Changing a nanobody against a ribonuclease P protein

The nanobody covers a patch of strands and loops, flanked by helices, on the ribonuclease P protein component of a Peptococcaceae bacterium. This surface mixes arginines, tyrosines and small hydrophobic residues. All structures and outcomes here are computed predictions, untested by experiment.

Target: MGCFNILKKRRDFRKTYAGGKVVADGHLVIYYKANNLGISRFGFSVSKKVGCAVKRNKVRRILKEICRKNQEKFLNGRDYVIVSRPGIVGKSYQKVSEILLSNLRRLG

Starting nanobody: QVQLVESGGGSVQAGGSLRLSCAASGVTGYILDMGWFRQAPGKQREFVAAINLDVDFRYYADSVKGRFTITRDNAKNTMYLQMDSLKPEDTAVYYCNARILSRSGRPGNYWGQGTQVTVSS

Numbering is sequential along each chain, without an antibody scheme. Changes are always in the binder, and target residues are marked as such. Each design is made from the current lead, initially the starting nanobody, and compared with it.

1. N52L, D54E and L101P together leave predicted affinity about as it is, so the lead stays. In CDR2, L52 trades a hydrogen bond to target Y31 for packing on target Y17 and Y31. E54 keeps the salt bridge to target R85 and adds a hydrogen bond to target S47, while P101 in CDR3 lets go of target A24 and D25. Gains and losses may cancel.

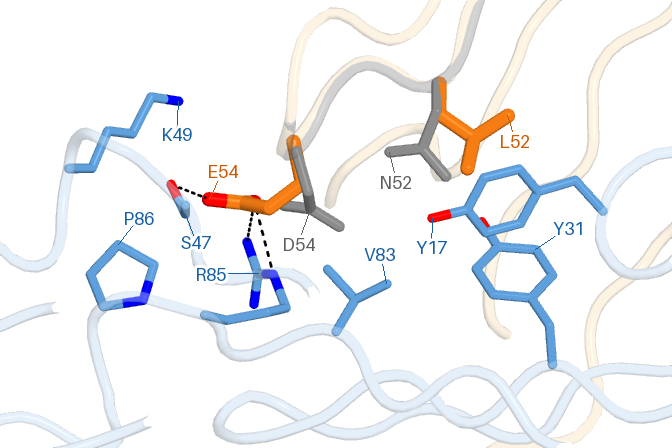
D54E and N52L near target Y17, Y31, S47 and R85, with old side chains gray, new ones orange and target residues blue. In every panel, a dashed line is a polar contact in that particular model; a bond that most other predictions lack is treated as absent in the text.

2. Carrying V55Q, the binder is predicted to bind far more weakly than the current lead. V55 in CDR2 rests against target S45 and S47, but glutamine finds no stable contact. D54 also loses its backbone hydrogen bond to target S47, and F57 leaves target R10. A long, flexible side chain probably seats this loop poorly.

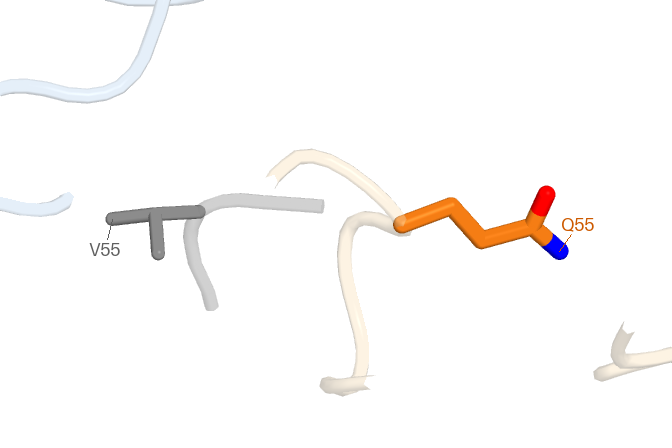
V55Q, with the old binder laid onto the new pose and no target residue close enough to draw.

3. With R99Y, the binder ranks far below the current lead in the predictions. R99 in CDR3 hydrogen-bonds to the backbone of target Y17 and G20 and lies against target Y31. The tyrosine variant cannot be placed reliably on the target, perhaps because a rigid ring cannot reproduce arginine's reach and multiple hydrogen-bond donors.

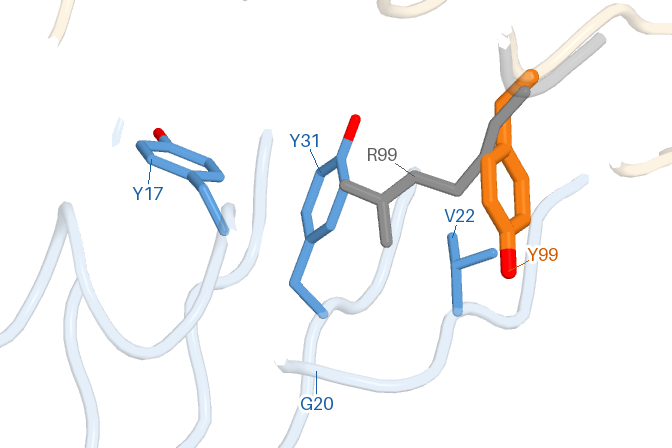
R99Y laid onto the earlier design's pose, near target Y17, G20, V22 and Y31.

4. G105N improves predicted affinity and becomes the current lead. Glycine in CDR3 only grazes target A24 and R106, whereas asparagine packs against target D25 and makes a backbone hydrogen bond with target R106. This extra grip seems to outweigh the loss of D33's hydrogen bond to target Y31.

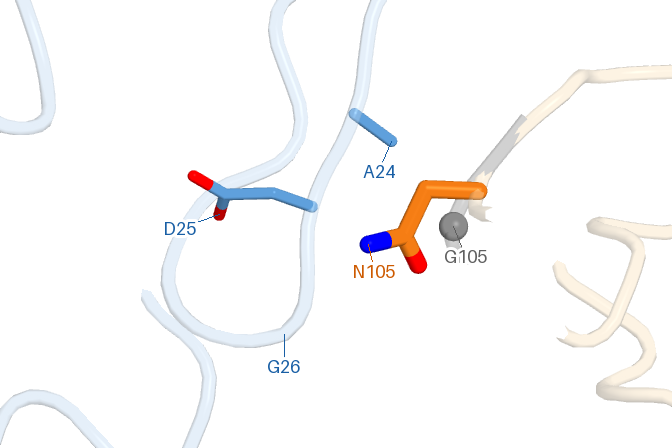
G105N beside target A24, D25 and G26.

5. Carrying Y30N, L32I and N105T, the binder is impaired in predicted binding. In CDR1, N30 scarcely reaches target R85, where the tyrosine rested, and I32 keeps target V29 but loses V22. T105 exchanges asparagine's contacts for a backbone hydrogen bond with target A24 and packing on target R106. Thinner CDR1 packing may contribute, but no change is isolated.

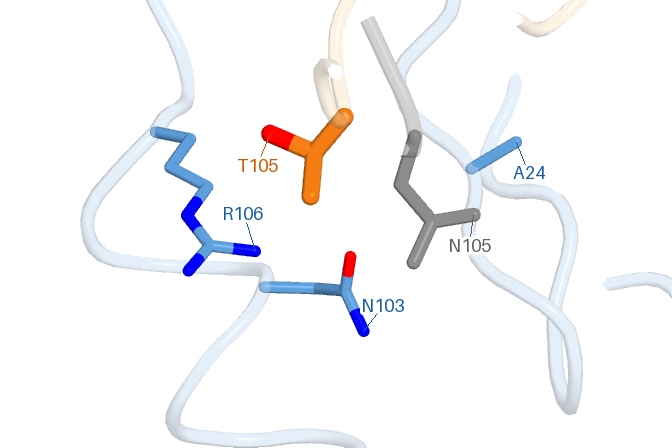
N105T near target A24, N103 and R106, with the old binder laid onto the new pose.

6. With Y59R, L101T and P107D, the binder is expected to fall far below the current lead. Y59 in CDR2 spans target R14, Y17 and A18; arginine keeps only the last. In CDR3, T101 and D107 merely brush target A24 and V22, where leucine and proline packed, and the binder shifts position. Polar replacements plausibly suit these partly hydrophobic sites poorly.

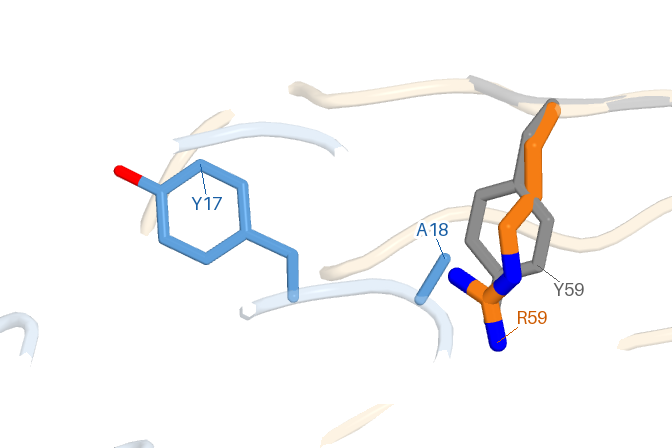
Y59R near target Y17 and A18, with the old binder laid onto the new pose.

7. R99Y, now on the G105N background, again sharply weakens predicted affinity. The arginine that bonds to the backbone of target Y17 and G20 is gone, and no dependable binding position emerges. N105 does not make up for it.

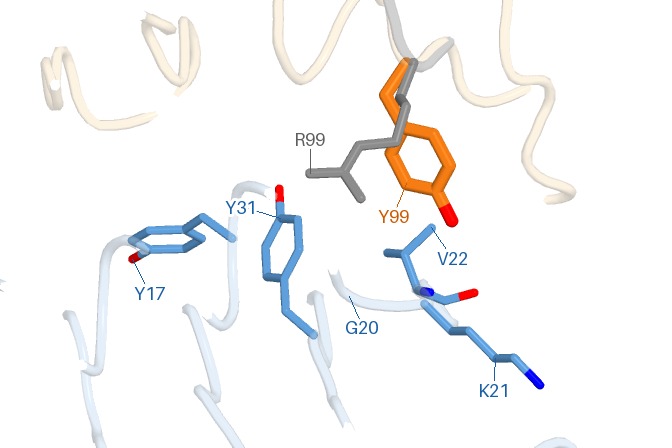
R99Y laid onto the earlier design's pose, near target Y17, G20, K21, V22 and Y31.

8. Carrying Y30F, F57L and P107W, the binder is modelled as weaker than the current lead. F30 hardly meets target R85, and L57 in CDR2 gives up phenylalanine's packing on target R10 and Y17. The salt bridge from framework D62 to target R14 also disappears. W107 adds packing on target K21 and a hydrogen bond to the backbone of target V22, apparently too little to compensate.

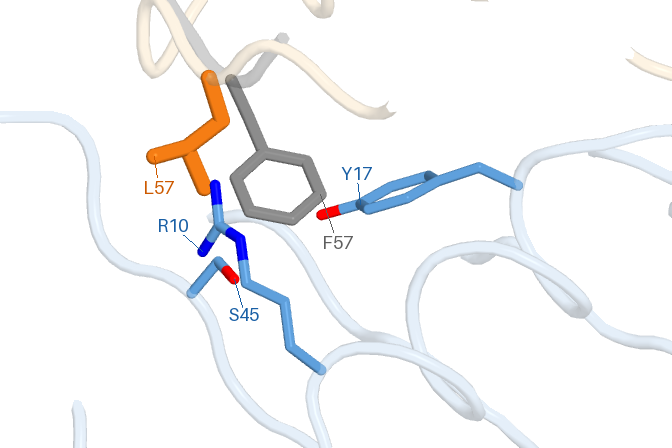
F57L near target R10, Y17 and S45.

9. With Y30D, D54Y and R58Q, the binder ranks below the current lead in predicted binding. The salt bridge to target R85 moves from position 54 to D30, while Y54 hydrogen-bonds to that arginine. Q58 in CDR2 preserves a backbone hydrogen bond with target R10. With so much retained, the contacts do not clearly explain the decline.

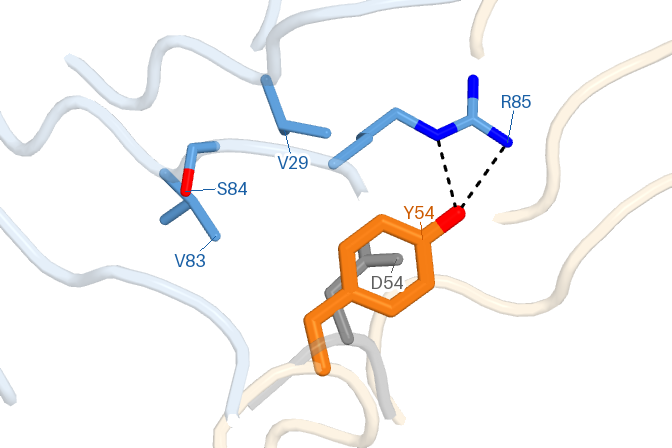
D54Y near target V29, V83, S84 and R85.

10. N52E, V55W and Y59F greatly weaken predicted affinity. E52 loses the hydrogen bond to target Y31, W55 keeps target S47 but leaves S45, and F59 loses target A18. As with V55Q, D54's backbone bond to target S47 and F57's packing on target R10 vanish, suggesting that a larger residue at 55 unsettles CDR2.

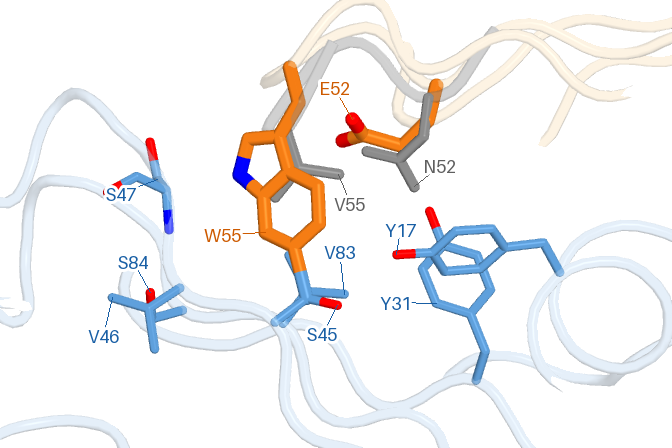
V55W and N52E near target Y17, Y31, S45 and S47.

11. Carrying N52H, D54E and L101H, the binder is much impaired in predicted binding. Yet H52 keeps the hydrogen bond to target Y31 and reaches target V83, E54 retains the salt bridge to target R85, and H101 lies against target A24 and D25. N105 trades target D25 for a backbone bond with target A24. The contacts leave so large a drop unexplained.

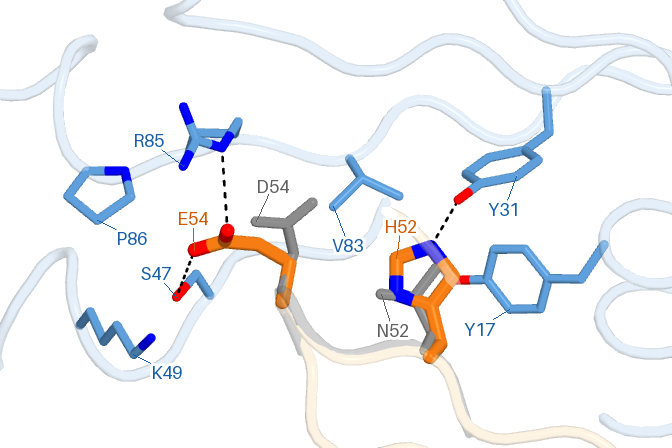
D54E and N52H near target Y17, Y31, S47, V83 and R85.

12. With D54E, F57E and P107W, the binder is expected to rank below the current lead. E54 preserves aspartate's contacts and W107 bonds to the backbone of target V22, but E57 abandons target R10 and only skims target Y17. Losing the aromatic ring may be the cost, although P107W accompanies both this change and F57L.

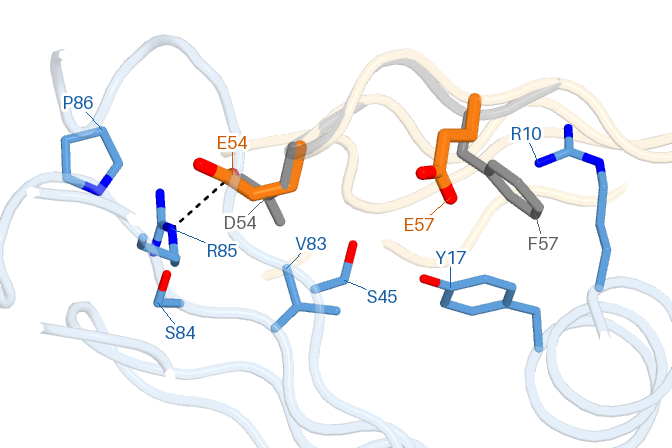
D54E and F57E near target R10, Y17, S45, V83 and R85.

13. Y30S, L53F and S104G improve predicted affinity, and all three carry forward in the new lead. S30 hydrogen-bonds to target R85 where tyrosine packed, and D33 regains its bond to target Y31. Positions 53 in CDR2 and 104 in CDR3 make no lasting target contact before or after. They could influence loop shape, so serine cannot take the credit alone.

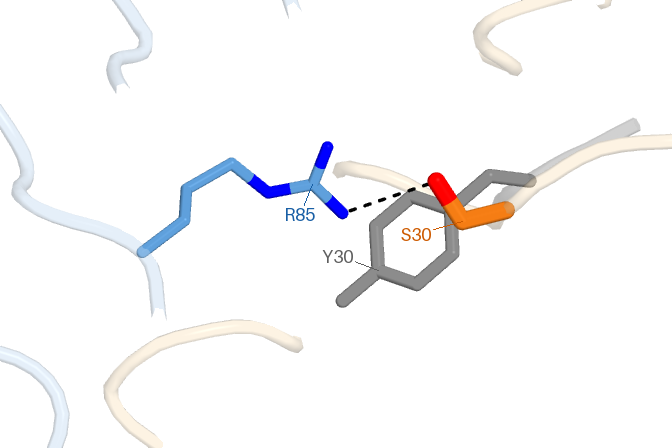
Y30S beside target R85.

14. Carrying N52Y, R99H and N105Y, the binder is predicted to be far weaker than the current lead. Y52 and Y105 offer packing in place of hydrogen bonds with target Y31 and R106, respectively. H99 touches target V22 but loses arginine's bonds to the backbone of target Y17 and G20. Given R99Y, that loss is a likely contributor.

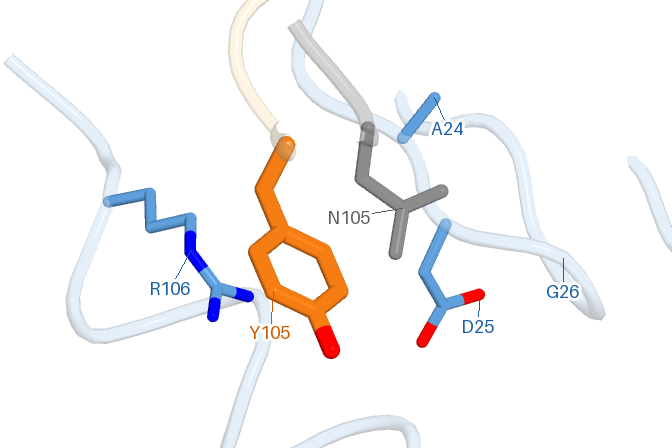
N105Y near target A24, D25, G26 and R106.

15. With N52L, V55T and R58T, the binder ranks alongside the current lead in the predictions, and the lead stays. L52 packs on target Y17 instead of bonding to target Y31, and T55 touches target S47 instead of S45. T58 retains the hydrogen bond with target R10, as a backbone interaction allows.

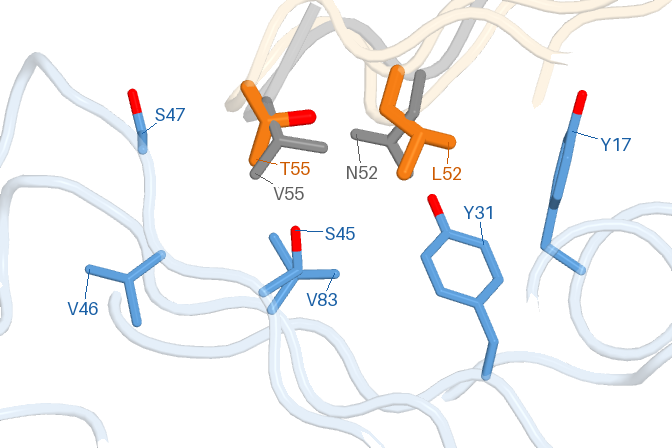
V55T and N52L near target Y17, Y31, S45 and S47.

16. V55T alone leaves predicted affinity essentially unchanged, so valine is kept. Valine packs on target S45, while threonine lightly touches target S45, V46, S47 and V83. Both side chains are small and branched, suggesting that shape matters more here than polarity.

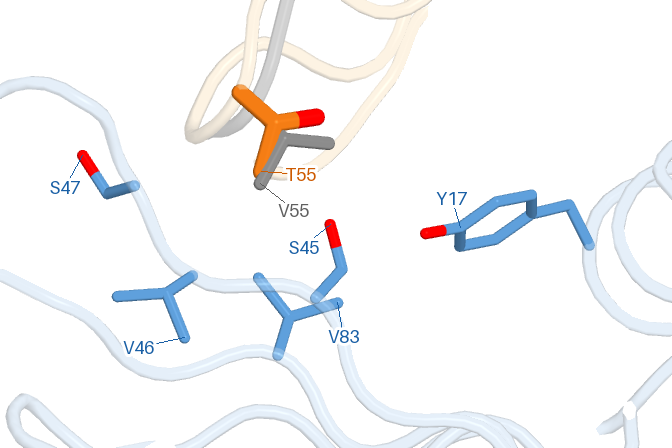
V55T near target S45, V46, S47 and V83.

The best design overall is design 13, which carries Y30S, L53F, S104G and G105N. It is predicted to bind better than the starting nanobody, with a confidently modelled interface.

Final nanobody: QVQLVESGGGSVQAGGSLRLSCAASGVTGSILDMGWFRQAPGKQREFVAAINFDVDFRYYADSVKGRFTITRDNAKNTMYLQMDSLKPEDTAVYYCNARILSRGNRPGNYWGQGTQVTVSS

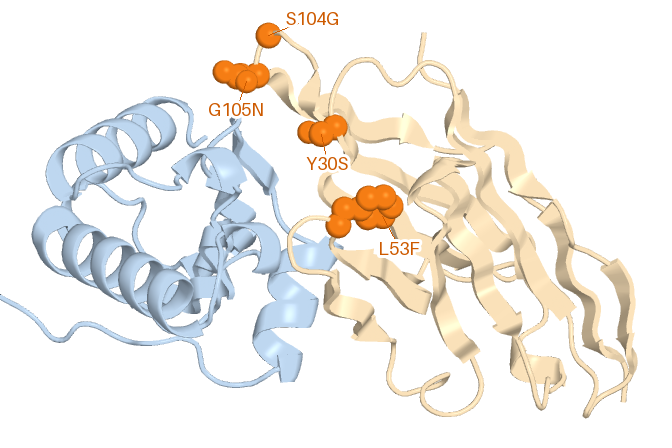
The final complex, with the target pale blue, the binder pale orange and side chains that differ from the start as orange spheres.

Against this target, the predictions most clearly favor arginine at binder position 99, reaching the backbone of target Y17 and G20, and a small branched residue at 55 beside target S45. Asparagine is preferred to glycine at 105, next to target D25 and R106.

Grouped changes give less certain support to F57 and Y59 against the target helix bearing R10, R14 and Y17, and to an acid at 54 and serine at 30 facing target R85. Framework F47, Y60 and D62 also hold that helix but are never varied. Position 52 appears to accept asparagine or leucine. The predictions argue against replacing R99 with a ring, enlarging residue 55, or giving up the packing of F57 and Y59.